Mutating a minibinder against PTS glucose transporter subunit IIA

The target is PTS glucose transporter subunit IIA from Micrococcales.

Target sequence: MPDILSPLVGTVLPLSAVPDPLFAQGAMGPGVAIDPPADVVDAVAPIDGTLLQVFPHAFVVVADDGLAVLVHLGLDTVQLQGQGFTAFAAKGDRVSAGTPVIAYDVPAIRAAGLSSVVSVVVLERSADEVTVVGAEGADVLPGARLLSV

Starting binder sequence: MKKKRKKKLTKKQKKVAEEVKKIFDKPMETPEGQLEALKNLKKLYEKIKDNKELREEFIDELEELFDKTEPKQQDRIALMYLLELYKVYKNQ

Computed backbone of the complex, before any changes:
């Protein structure tokens, strides 16, 4: 049973630190946040699976056993209509953990006055079913162990 | 995002579409409003989860509302859409 891997470079934060009530209160599922650097970074698949959906600012990967991870880049970033994001993969694509999915232009999001925080959540699981493996405040690279189910 | 669907809906499908629209008629600026919308989507899903055509209309209506909604509100609908899309997916 593979771990859920960090989809990008940054500093691990608790989801409760995300300034969005759906993420902070666990309504989307348990997980962590990542504070990315002020740089263009790739968001990669956190697990092996199929891309259930790819928006410019977010994607969901579903593993063969049904485990689903949402990676959401920034907050309120739908309103940018794709500006600051470049997709490398599309809905329906098969991916391996580490496969680039979206290039995330963090400086562009911050220049627009929006939060650049990334939320990584496990859909349809309770907090008791997911363990945070990455230490709060730790720096991670793409592929670092982040969550265990 | 796709424009409005062209096909005529059955009476039951129209009711599902109307119920989804009603959930998003209320303001979602507050945590309480956002959580209430999610709760109501869950209740609606539970009523229709055993009927494939109604599950499909449920997710299609969410997608349509996302496409028609002002950008400020789109983020909330997009998040709820992704959560509900996964529920529909795993019922395949």
């Amino acid at each position: 049973m593979p771990d859920i891997l960090s989809p990008l470079v940054g500093t691990v934060l608790p989801l409760s630190a995300v300034p969005d009530p759906l993420f902070a209160q666990g309504a989307m599922g348990p997980g962590v946040a990542i504070d990315p650097p002020a740089d263009v970074v790739d968001a990669v698949a956190p697990i092996d699976g199929t891309l259930l959906q790819v928006f410019p600012h977010a994607f969901v990967v579903v593993a063969d056993d049904g485990l689903a991870v949402l990676v959401h880049l920034g907050l309120d970033t739908v309103q940018l209509q794709g500006q600051g994001f470049t997709a490398f993969a599309a809905k329906g694509d098969r991916v391996s953990a580490g496969t680039p999915v979206i290039a995330y232009d963090v400086p562009a999001i911050r220049a627009a006055g929006l939060s650049s925080v990334v939320s990584v959540v496990v859909l349809e699981r309770s907090a008791d079913e997911v363990t945070v493996v990455g230490a709060e405040g730790a720096d991670v690279l793409p592929g670092a162990r982040l969550l265990s189910v | 995002m796709k424009k409005k669907r062209k096909k005529k809906l059955t009476k039951k499908q129209k009711k599902v579409a109307e119920e989804v629209k009603k959930i998003f008629d209320k303001p979602m600026e507050t945590p309480e409003g956002q959580l209430e919308a999610l709760k109501n989507l869950k209740k609606l899903y539970e009523k229709i989860k055993d009927n494939k055509e109604l599950r499909e209309e449920f997710i299609d209506e969410l997608e349509e509302l996302f496409d028609k909604t002002e950008p400020k509100q789109q983020d909330r609908i997009a998040l709820m859409y992704l959560l509900e899309l996964y529920k529909v997916y795993k019922n395949q």

Structures and binding effects alike are predictions, drawn from computer-modelled interfaces rather than from measurement.

1. Could L79F+Y81M boost the binder's affinity for the target? In the binder's fourth helix, Leu79 rests against target Leu22, Phe23, Met28 and His72, while Tyr81 touches target Phe55 and hydrogen-bonds to Gln53. No, the pair is predicted to reduce binding. Phe79 keeps the same neighbours and adds target Asp20, but Met81 loses the hydrogen bond, and binder Lys87 and Lys90 leave target Glu124. Either mutation could be responsible. The starting sequence remains the working design.

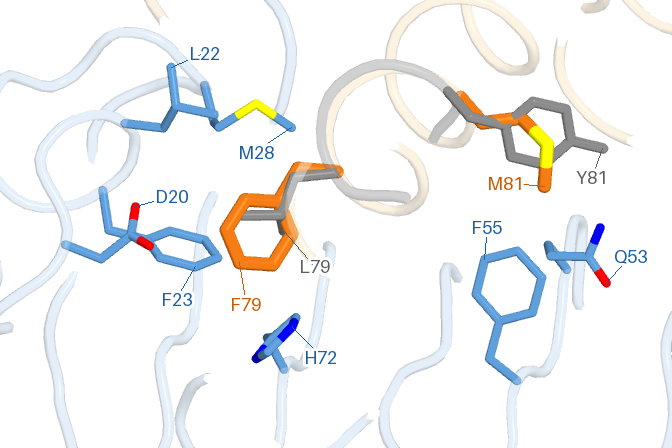
Close-up of L79F+Y81M, with old side chains in gray, new ones in orange and target residues, including Phe23, Gln53 and Phe55, in blue. Throughout, dashed lines are the polar contacts of just the one model drawn; a bond that most other predictions lack is treated as absent in the text.

2. If you tried L85E, replacing a fourth-helix leucine that touches target Leu52, what outcome would you anticipate? Essentially no change is predicted. Glu85 still touches Leu52, and gains a hydrogen bond to target Gln53 and a salt bridge to target Lys91. Binder Tyr81 loses its own bond to Gln53, so gains and losses may cancel. Leu85 stays.

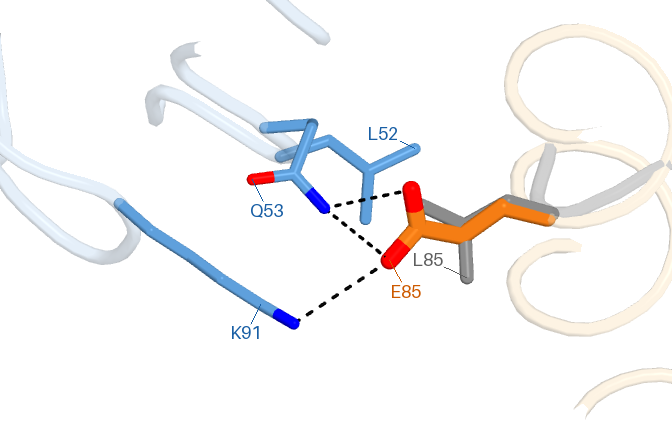
Close-up of L85E with target Leu52, Gln53 and Lys91.

3. Could L82M weaken the interaction where binder Leu82 meets Gln53 and Phe55 on a target strand? Yes, it is expected to weaken it. Met82 gives up Gln53 and reaches target Ala58, Val60 and Leu70, while binder Leu79 loses target Leu22. Branched leucine may fit here better than the longer, more flexible methionine, and it is retained.

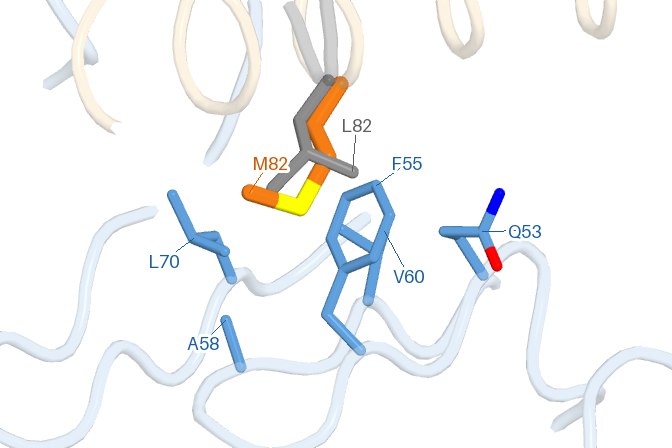
Close-up of L82M with target Gln53, Phe55, Ala58, Val60 and Leu70.

4. What happens to binding when the binder carries D75E? Asp75, in the fourth helix, hydrogen-bonds to the backbone of target Thr77 and Val78 but lies close to the like charge of target Asp76. Predicted binding improves. Glu75 still bonds to the Val78 backbone and adds a hydrogen bond to target His72. Its extra methylene may place the carboxylate more favorably. D75E enters the working design.

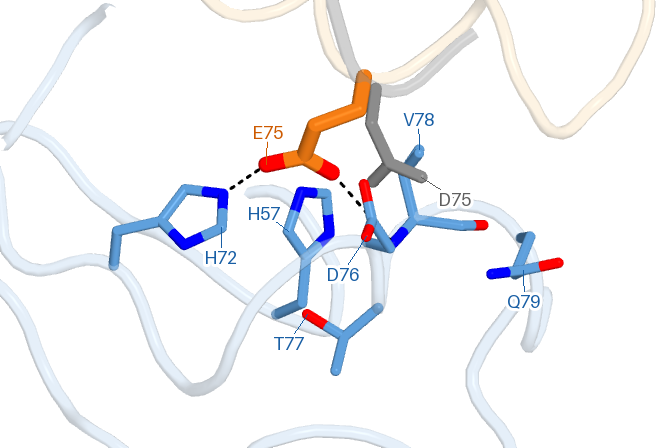
Close-up of D75E with target residues including His72, Asp76, Thr77 and Val78.

5. Does K87L, at a fourth-helix lysine lying against target Glu124, render the binder less effective? No, it is predicted to be more effective. Leu87 keeps that contact, and binder Lys42 replaces Lys90 as the salt-bridge partner of Glu124. Binder Leu38 and Met80 also pick up target Ala27 and Leu22, respectively, so the benefit may come from a broader settling of the interface. K87L is carried forward.

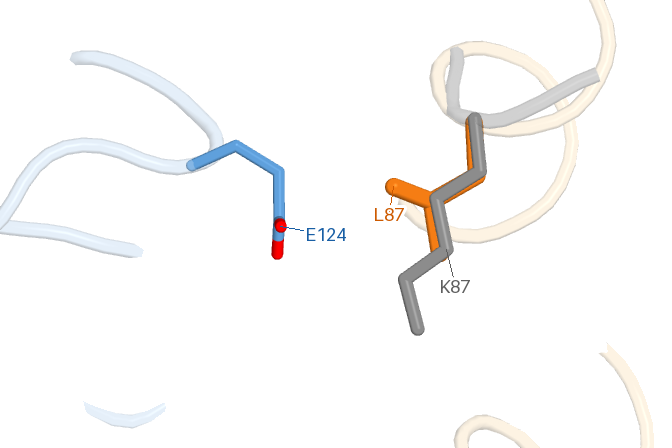
Close-up of K87L with target Glu124.

6. How would E75N+L83F change the interaction? Binder Glu75 currently hydrogen-bonds to target His72 and the backbone of Asp76 and Val78, while binder Leu83 touches target Leu123 and Glu124. The pair is predicted to weaken it. Asn75 contacts only Asp76, Phe83 trades Leu123 for target Met28, and binder Tyr86 loses target Leu52 and Val62. The missing carboxylate, the bulky ring or both could be the cause. Neither mutation is kept.

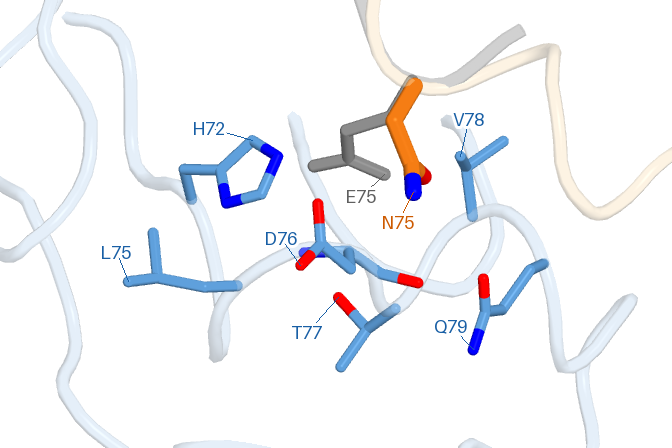
Close-up of E75N with target residues including His72, Asp76 and Val78.

7. Could E75Q alone boost affinity, given the same glutamate's bonds to target His72 and the nearby loop backbone? No, predicted binding falls sharply. Gln75 makes no lasting contact with the target. Glutamine is nearly the same size as glutamate, which suggests that the charged carboxylate, a strong hydrogen-bond acceptor, matters beyond length alone. Glu75 stays.

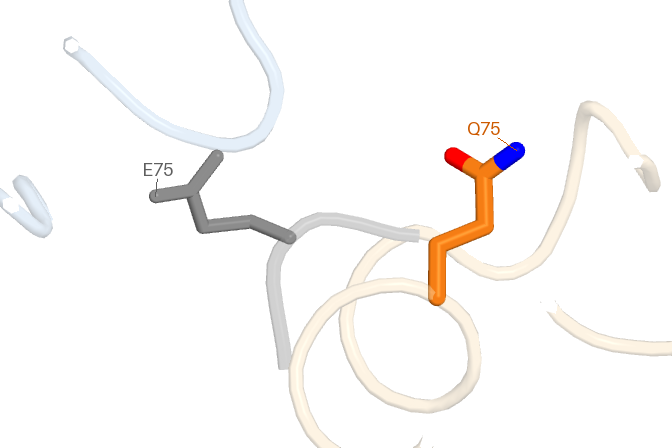
Close-up of E75Q, with the previous binder overlaid on the new pose.

8. If you tried L87M, where binder Leu87 leans on target Glu124, what would you anticipate? Essentially no change in computed binding. Met87 makes the same contact, suggesting that either nonpolar chain can lie along the glutamate's carbon stem. The working design keeps leucine.

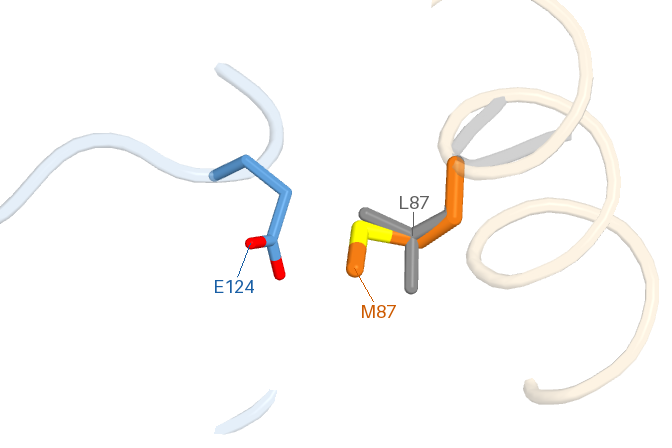
Close-up of L87M with target Glu124.

9. Could K90R weaken the interaction, given that binder Lys90, late in the fourth helix, now only grazes target Glu124? Unlikely; it is predicted to stay similar. Arg90 forms a salt bridge with Glu124, and binder Gln34 reaches target Leu22. The bridge may add little because binder Lys42 already pairs with that glutamate. The variant is set aside.

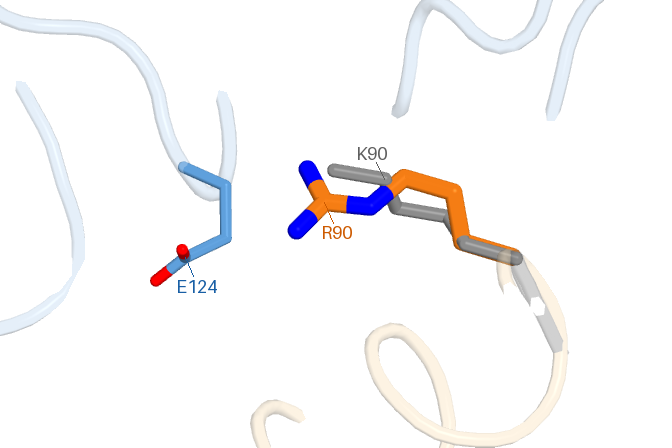
Close-up of K90R with target Glu124.

10. What happens to binding with A78L, at a fourth-helix alanine that scarcely reaches target Phe55 and Val78? Predicted binding stays level. Leu78 settles against Phe55, and binder Glu75 gains packing against target His72. There seems to be room for a larger side chain but little reward for filling it, so Ala78 remains.

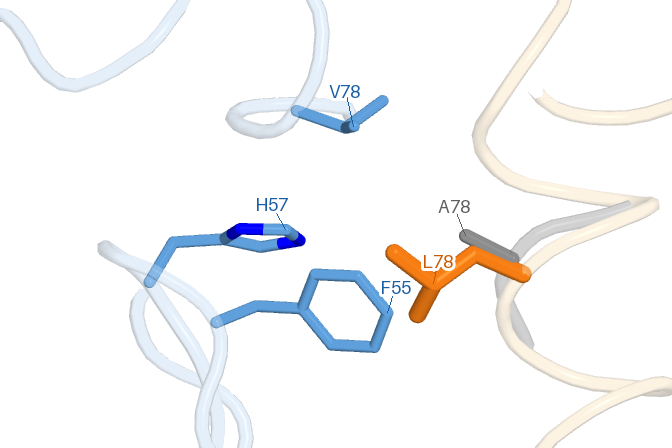
Close-up of A78L with target Phe55, His57 and Val78.

11. Does L83R, at the binder leucine beside target Leu123 and Glu124, render the binder less effective? Yes, it is predicted to be far less effective. Arg83 forms a salt bridge with Glu124, but the leucine's packing disappears and binder Met80 loses target Leu22. One ion pair probably cannot repay the cost of putting a charge in partly nonpolar surroundings. Leu83 stays.

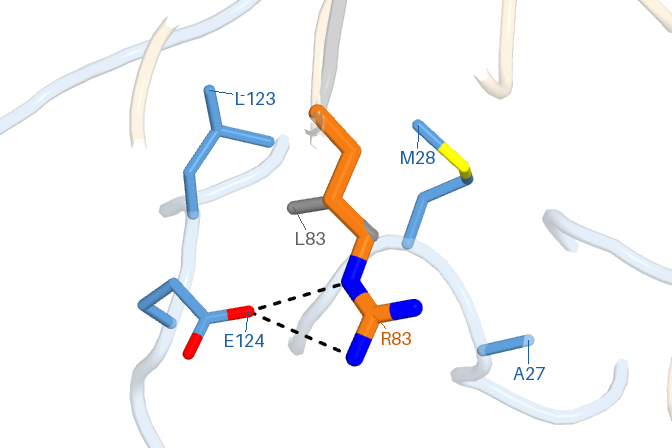
Close-up of L83R with target Ala27, Met28, Leu123 and Glu124.

12. How would L38I+Q74S change the interaction? Leu38, in the binder's second helix, touches target Ala27, and Gln74, in the fourth, touches target Val78. The modelled interaction weakens. Both new side chains only brush those partners, and binder Leu79 loses target Leu22 and His72. Despite some new contacts elsewhere, reduced reach at either position could explain the decline. The variant is dropped.

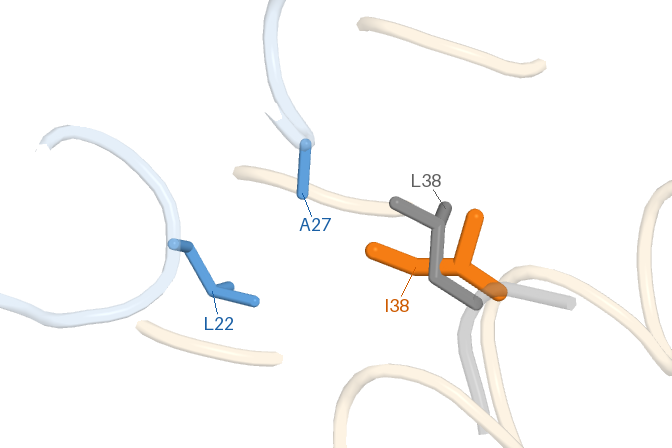
Close-up of L38I with target Leu22 and Ala27.

13. Could L87H boost affinity where binder Leu87 meets target Glu124? No, it is expected to reduce binding. His87 keeps the contact and even adds a hydrogen bond to Glu124, so the contacts alone do not explain the result. Since leucine and methionine outperform both lysine and histidine, this position seems to prefer a nonpolar side chain. Leu87 remains.

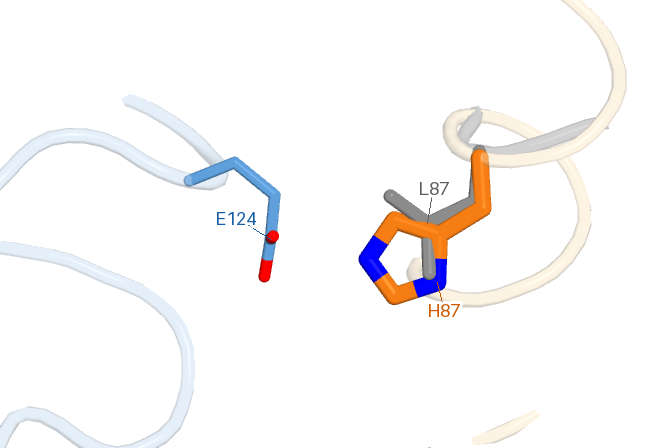
Close-up of L87H with target Glu124.

14. If you tried L35M, at a second-helix leucine that only skims target Leu22, Gln25 and Ala27, what would you anticipate? Essentially no change in predicted binding. Met35 lies against all three and target Pro21, but binder Met80 loses Leu22, perhaps offsetting the gain. The working design is unchanged.

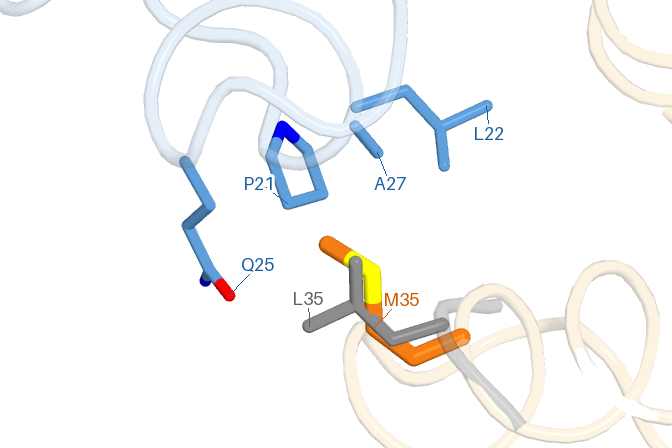
Close-up of L35M with target Pro21, Leu22, Gln25 and Ala27.

15. Could P31A+Q73V weaken the interaction? Pro31, in the binder's second helix, touches target Pro21, while Gln73, in the fourth, has no consistent target partner. Unlikely; the pair is predicted to strengthen it. Ala31 still touches Pro21, and Val73 remains without a partner. Binder Gln34 and Leu35 gain target Leu22, although binder Glu75 and Leu79 lose target His72. The second helix may sit better, but neither mutation can be credited alone. Both are kept.

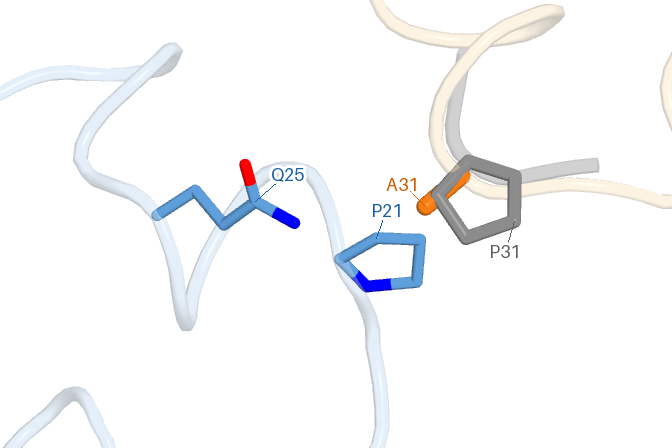
Close-up of P31A with target Pro21 and Gln25.

The best design overall carries P31A+Q73V+D75E+K87L. It is predicted to bind far better than the starting binder, and its interface is modelled with confidence.

Final sequence: MKKKRKKKLTKKQKKVAEEVKKIFDKPMETAEGQLEALKNLKKLYEKIKDNKELREEFIDELEELFDKTEPKVQERIALMYLLELYLVYKNQ

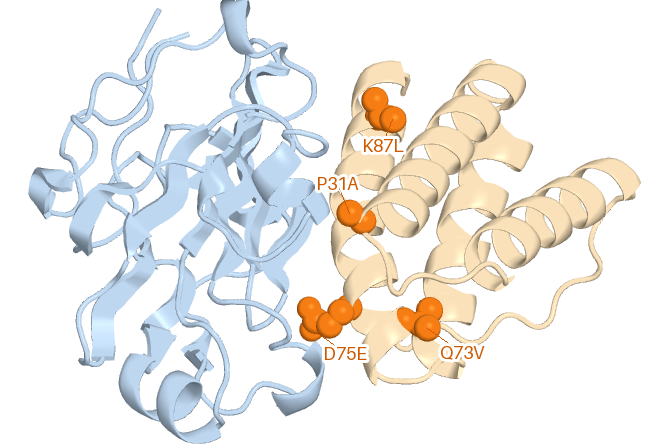
The whole final complex, with the target in pale blue, the binder in pale orange and side chains that differ from the start as orange spheres.

The predictions favor a largely nonpolar helical face with a carboxylate at binder position 75. Glutamate does best among the residues tried there, hydrogen-bonding to the backbone of target Asp76, Thr77 and Val78 despite the nearby negative charge. Along the same helix, Leu79 covers target Leu22, Phe23 and Met28, Leu82 meets target Gln53, Phe55 and Val60, and Leu83 now touches target Met28. Binder position 87 favors leucine or methionine against target Glu124.

Binder Tyr81, Leu85, Tyr86 and Tyr89 cover the target's strands, and binder Arg76 and Lys42 pair with target Asp20 and Glu124, respectively, although only positions 81 and 85 among these were varied. On the second helix, Ala31, Gln34, Leu35 and Leu38 form a supporting patch over target Pro21, Leu22 and Ala27.

The predictions argue most strongly against a neutral amide at binder position 75 and arginine at 83, and also against methionine at 82 and lysine or histidine at 87. Extra contacts alone are a poor guide: the mutations that give a side chain its own salt bridge or hydrogen bond to target Glu124 leave predicted binding level or worse.